The starting design is an 83-residue minibinder directed at a DUF4189 domain-containing protein from an unclassified Lysobacter.

Target: MKAWCYVLLIGLASSGAVRAEQGCPAGLAPIGQAPGPICVPQPGYGLGAPSSSQPSQPQPRGPQWQSRFGAMSIDYTRGKLGTAANMANTRKAEKAAIAQCRANGGDDSSCKKNLLSWGNGCGVVAWGASFAAMRSGASVDAAASEALQVCGQNTGDCQIYYSGCSYPVQY

Starting design: SRTVELDSEDYGPRRLTAFQSKNRLVVDLNGAESFEEYMDLADAAFAAVARRFVEEEGWIIRNWSFSSNDGEYLAEFNLERAQ

The binder's strand 4 pairs with a target strand, F66 and S68 making backbone hydrogen bonds to target S117 and L115, while N69, D70 and G71 bond to target K113. Binder W64 rests on target F69 and G119. From the binder's helix 1, F35 meets target I98 and L115, Y38 hydrogen-bonds to target E94, and M39, D40 and D43 gather around target R91. All structures and binding effects here are computed and would need experimental confirmation.

## Candidate 1

What happens with Y38W and S68M?

Result: The pair ranks worse, and the binder cannot be placed reliably. Tryptophan lacks the hydroxyl Y38 offers target E94, and methionine cannot reproduce the side-chain hydrogen bonds from S68 to the backbone of target K112 and K113. Either loss could matter.

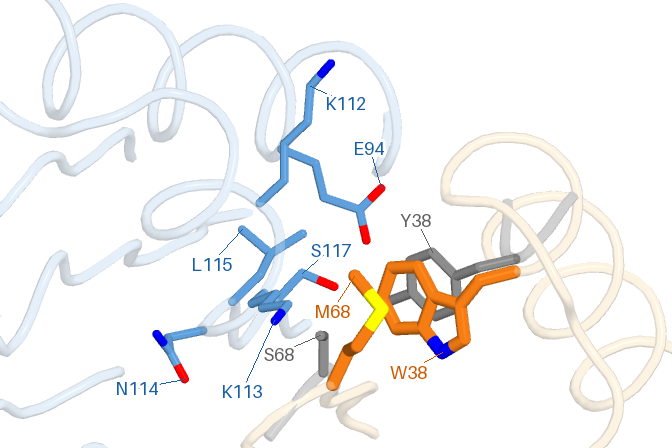
S68M and Y38W near target E94, K113 and L115, with old side chains gray, new ones orange and target residues blue. Here and below, any dashes link polar atoms that lie close in one sampled model; some don't hold up in repeat predictions, and the text doesn't count them.

## Candidate 2

How do F35M and S65K fare?

Result: Predicted affinity decreases sharply, and no dependable complex emerges. A flexible chain replaces the ring against target I98 and L115, while a long cation replaces a serine that skims target L116 through W118. Their effects cannot be separated.

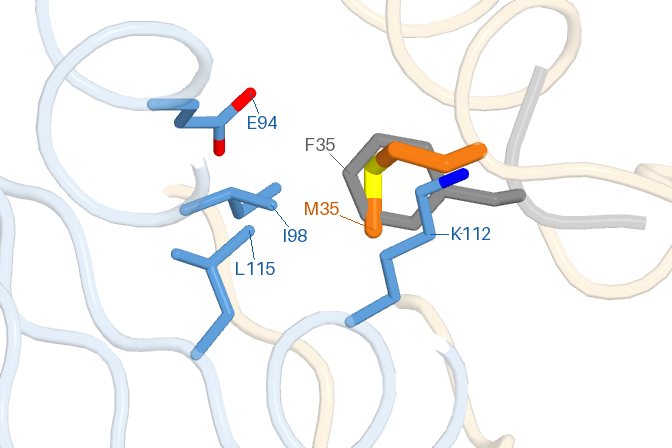
F35M beside target I98, K112 and L115.

## Candidate 3

What about M39L in helix 1 with F66Y in strand 4?

Result: These replacements are predicted to be beneficial and are carried forward. L39 still leans on target R91, and Y66 keeps both the contact with target T90 and the backbone bond to S117. The binder shifts, losing the N69 bond to target K113, so the contacts leave the gain unexplained.

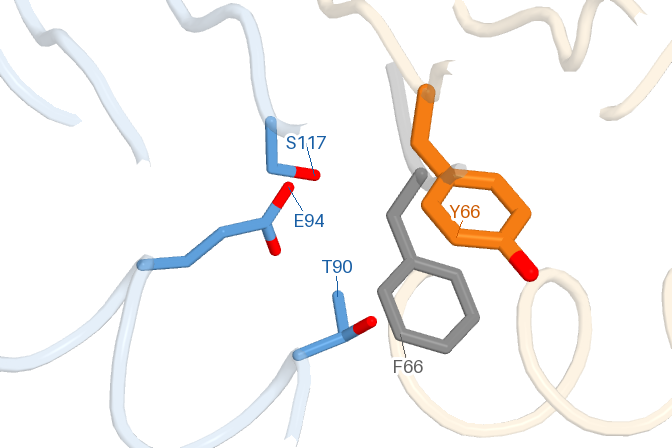
F66Y among target T90, E94 and S117.

## Candidate 4

How does Y38W behave alongside F46L?

Result: It ranks far worse than the best design so far, with no trustworthy placement. F46 has no lasting target contact, whereas Y38 bonds to target E94. This second setback involving W38 suggests the tyrosine matters, though neither candidate isolates it.

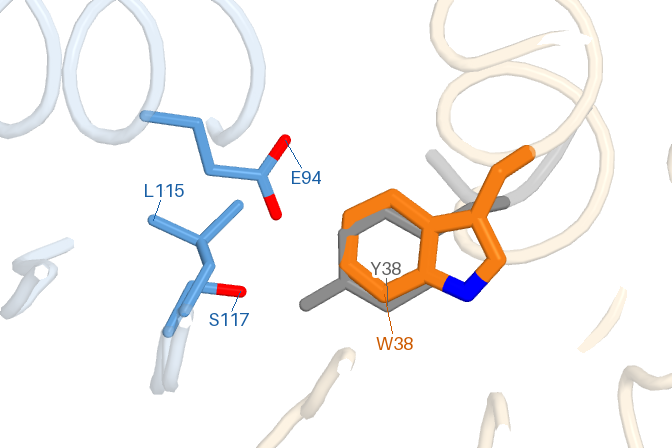
Y38W near target E94, L115 and S117.

## Candidate 5

What do the aromatic replacements R24F and Y66W do?

Result: They are predicted to diminish binding greatly, leaving the arrangement uncertain. R24, in strand 3, only grazes target V7, I10 and G11. Tryptophan may be too bulky for the place Y66 occupies against target T90.

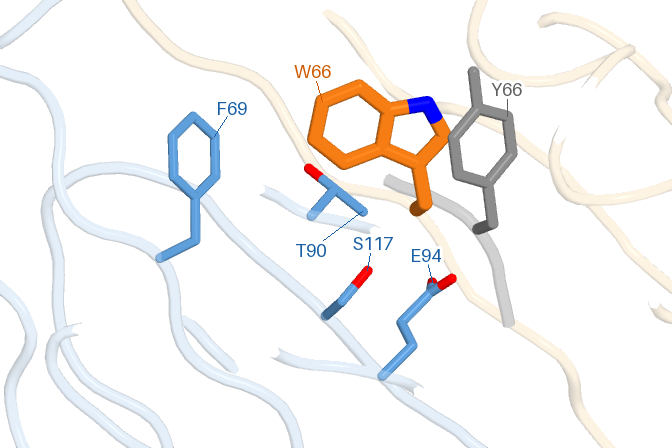
Y66W near target F69, T90, E94 and S117.

## Candidate 6

What follows from L39R and N69F?

Result: Predicted affinity decreases. R39 gains a salt bridge to target E94 but brings positive charge close to target R91. F69 on the binder reaches target L8 and Y76 and restores a backbone bond to K113, while binder G71 loses its own. Repulsion or the altered seating may outweigh the gains.

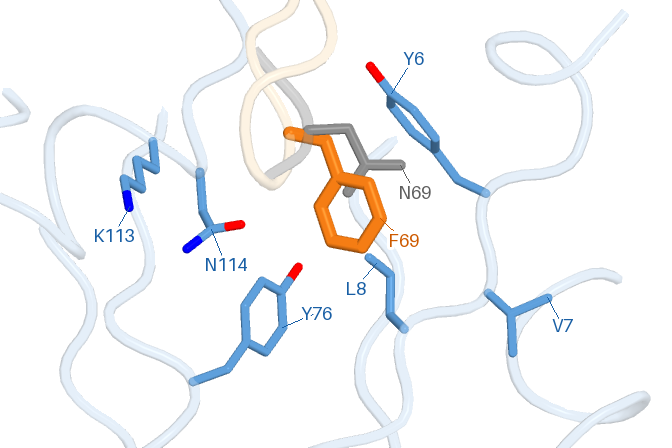
N69F near target L8, Y76 and K113.

## Candidate 7

How do E36A and E55D, both in helix 1, compare?

Result: The pair is predicted to be strongly deleterious, and docking becomes unreliable. E36 lies at the fringe of target R91 and K95, so alanine may remove useful attraction. E55 only brushes target Y45, and such light contacts hardly explain so large a drop.

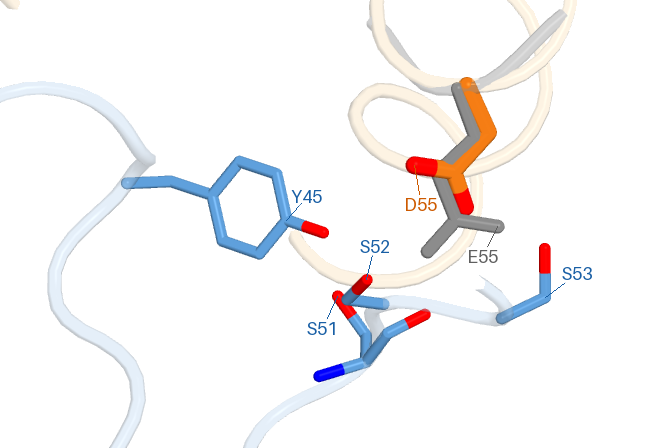
E55D, laid onto the earlier design's pose, near target Y45 and S51 through S53.

## Candidate 8

What if D43S is combined with G71D?

Result: The candidate ranks far worse and has no well-defined bound position. Serine gives up the salt bridge to target R91. Aspartate may also strain the loop where glycine, with its unusual backbone freedom, bonds to target K113.

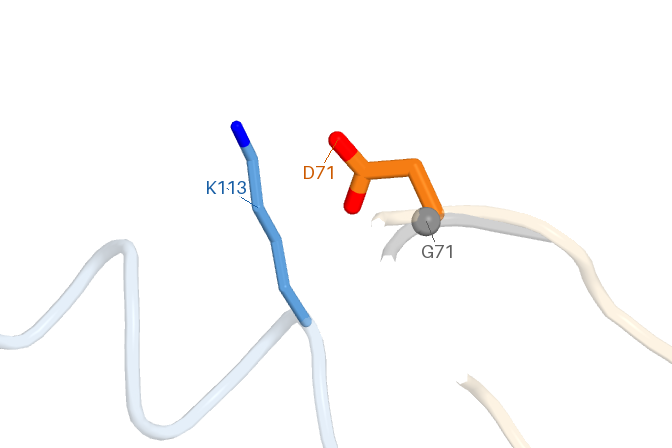
G71D, laid onto the earlier design's pose, beside target K113.

## Candidate 9

How does strand 4 respond to N63Q and S65L?

Result: Predicted affinity decreases steeply, without a credible complex. N63 lightly touches target A138, and S65 skirts target L116 through W118 and S136. Lysine and leucine at 65 both appear in large setbacks, hinting at limited room, though each has a companion replacement.

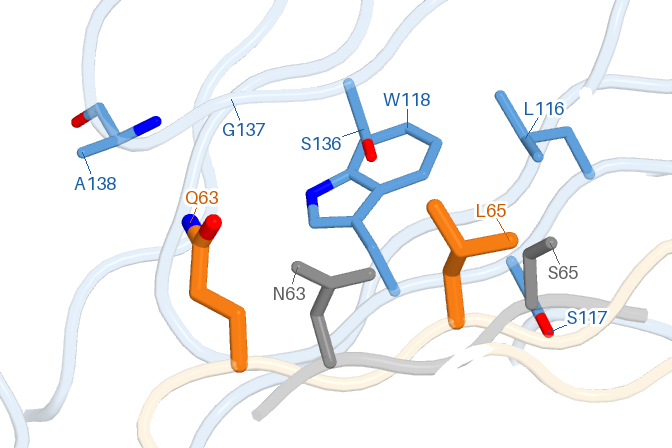
S65L and N63Q near target L116, W118, S136 and A138.

## Candidate 10

What is the effect of S68I with L74V?

Result: Together they are predicted to diminish binding. I68 nestles against target K113 and L115 and keeps the strand pairing, but loses the serine's hydrogen bond to the K113 backbone. The binder's G71 bond also goes, while position 74 stays off the interface. Greasy contact seems a poor substitute for those bonds.

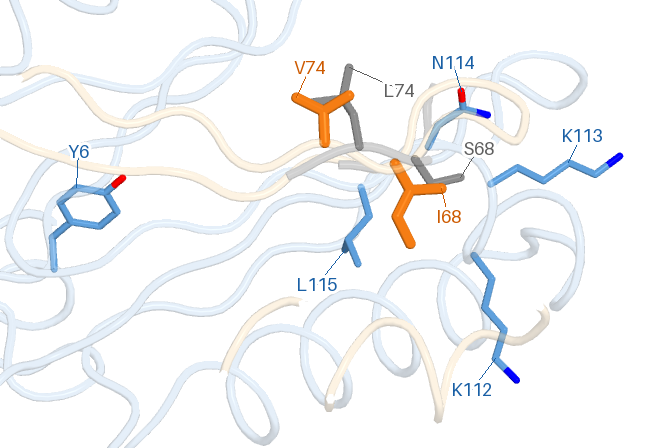
S68I and L74V, with target K112 through L115.

## Candidate 11

What does F46Y do alone?

Result: It is predicted to boost binding and joins the best design so far. Neither ring makes persistent target contact from this helix 1 position. The binder settles differently, but no direct interaction accounts for the benefit.

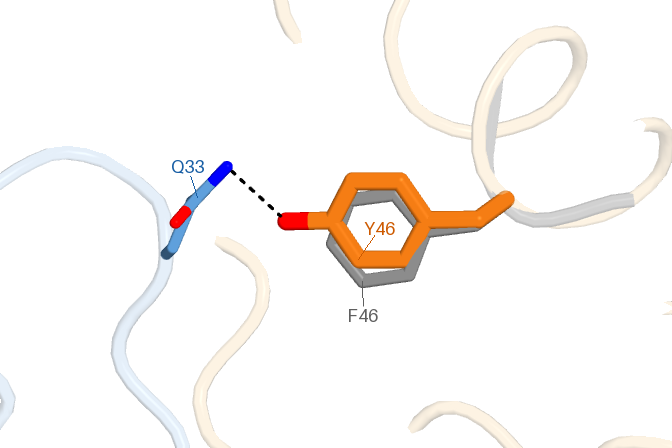
F46Y near target Q33, with the old binder laid onto the new pose.

## Candidate 12

And S67K, within the pairing strand?

Result: This replacement is predicted to be deleterious. Serine only skims target L115 and L116. Lysine lies against L116 but puts its charge near target R135, and that repulsion probably outweighs the added packing.

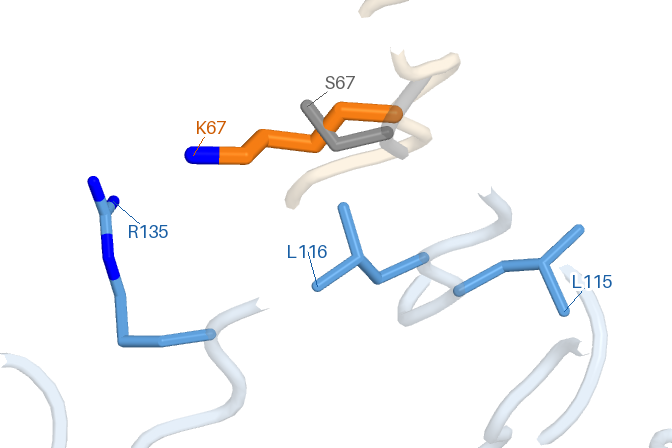
S67K beside target L115, L116 and R135.

## Candidate 13

Where do I60M and Y66H lead?

Result: The combination ranks worse. H66 keeps the backbone bond to target S117 and bonds to E94, but leaves T90. As the binder moves, Y38 loses target E94 and G71 loses target K113; new contacts from binder S65 and S67 apparently do not compensate. Position 60 holds no stable contact before or after.

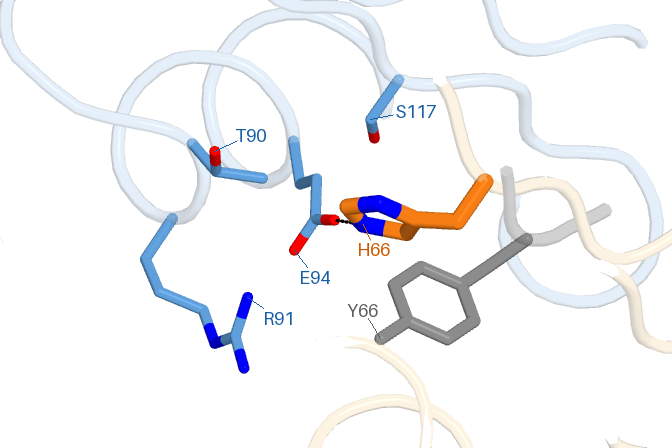
Y66H among target T90, R91, E94 and S117.

## Candidate 14

How do the aspartates of Y38D and E80D perform?

Result: Predicted affinity decreases greatly. D38 no longer engages target E94, which an acid would tend to repel. The repositioned binder also loses its D40 and D43 salt bridges to target R91 and its Y66 contact with target T90. Position 80 stays out of contact, making Y38D the likelier cause.

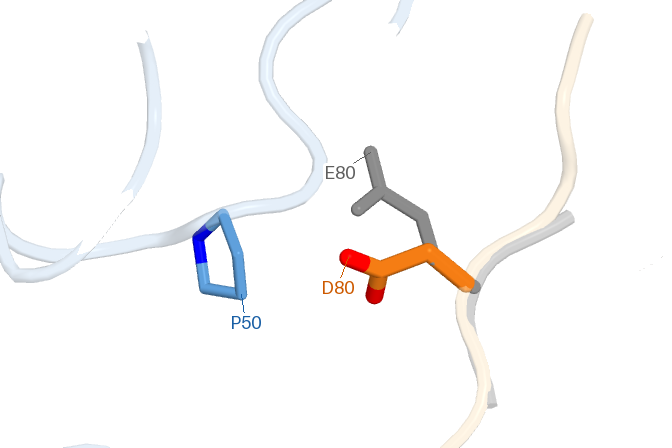
E80D near target P50, with the old binder laid onto the new pose.

## Candidate 15

What comes of D7E in strand 1 and E33K in a loop?

Result: The pair ranks better, and both are kept. Neither position contacts the target consistently, before or after. The binder's placement changes, so the effect may be indirect.

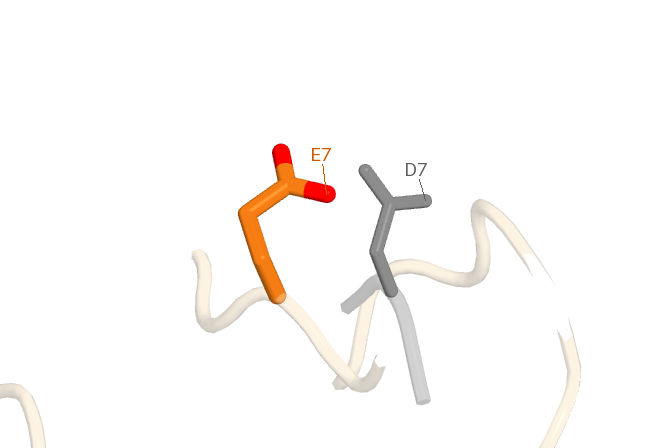
D7E, with no target residue close enough to be drawn.

## Candidate 16

What does E76A do in strand 5?

Result: It is predicted to diminish binding. The binder's glutamate sits just within reach of target R135, and alanine loses that contact. Even a loose pairing of opposite charges appears useful here.

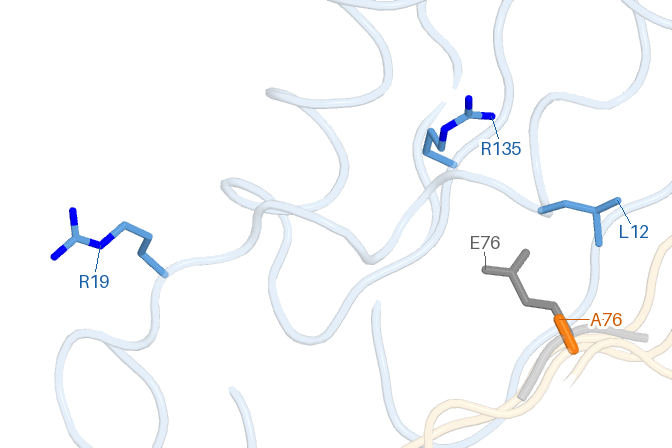
E76A near target L12, R19 and R135.

## Candidate 17

How about D43N with L74M?

Result: This candidate ranks far worse, its binding geometry unresolved. D43 now only grazes target R91, though neutralizing it may still weaken their attraction. L74 is outside the interface, where methionine could disturb the binder's own packing.

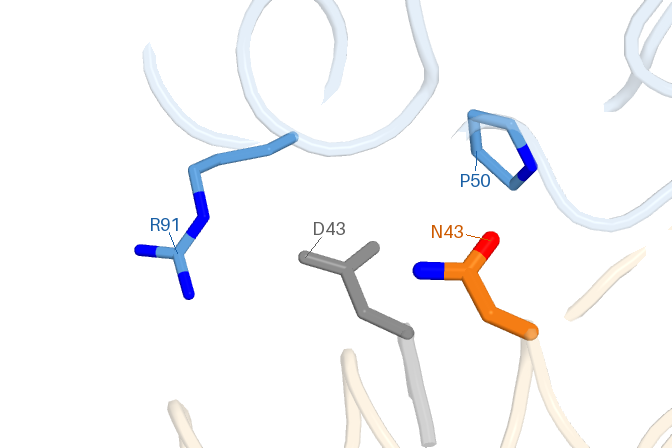
D43N near target P50 and R91.

## Candidate 18

What happens with P13R and F35L?

Result: They are predicted to be beneficial and are retained. Loop position 13 remains clear of the target. L35 touches target I98, K112 and L115 more lightly than phenylalanine does, and the binder shifts. The contacts do not reveal which replacement helps.

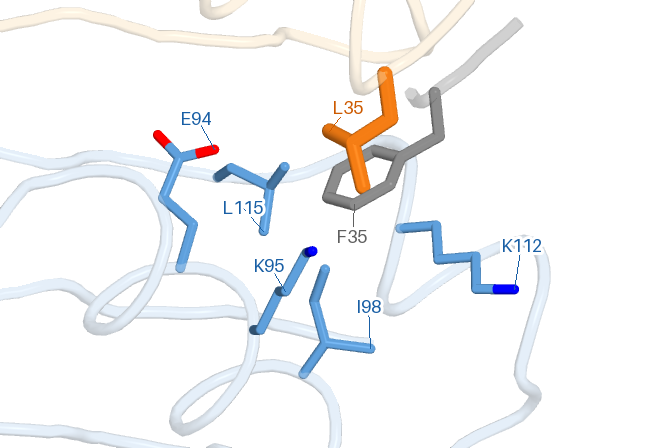
F35L near target E94, I98, K112 and L115.

## What the target favors

Candidate 18 is the best overall, carrying D7E, P13R, E33K, F35L, M39L, F46Y and F66Y. It ranks far better than the start, and its interface is predicted with confidence.

Final design: SRTVELESEDYGRRRLTAFQSKNRLVVDLNGAKSLEEYLDLADAAYAAVARRFVEEEGWIIRNWSYSSNDGEYLAEFNLERAQ

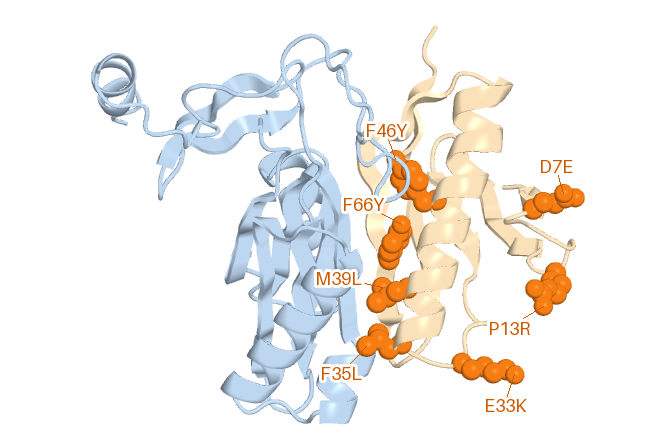
The final complex, target pale blue and binder pale orange, with side chains that differ from the start as orange spheres.

The predictions favor a binder strand paired with target L115 and S117, followed by a loop whose D70 and G71 bond to target K113. Along that strand, they favor W64 against target F69, tyrosine at 66 against target T90, and small serines at 65, 67 and 68, the last bonding to the target backbone.

In helix 1, the preferred residues are Y38 for target E94, leucine at 39 against target R91, and a hydrophobic side chain at 35, where leucine suffices. Acids complement the target's positive charges: in the final model, binder E36 pairs with R91 and K95, D40 with R91, and E76 with R135. D43 also seems worth keeping.

The predictions argue against removing these acids, adding positive charge at 39 or 67, replacing Y38, or putting larger side chains at 65, 66 or 68. Apart from the results at 67 and 76, these cautions rest on paired replacements and remain tentative.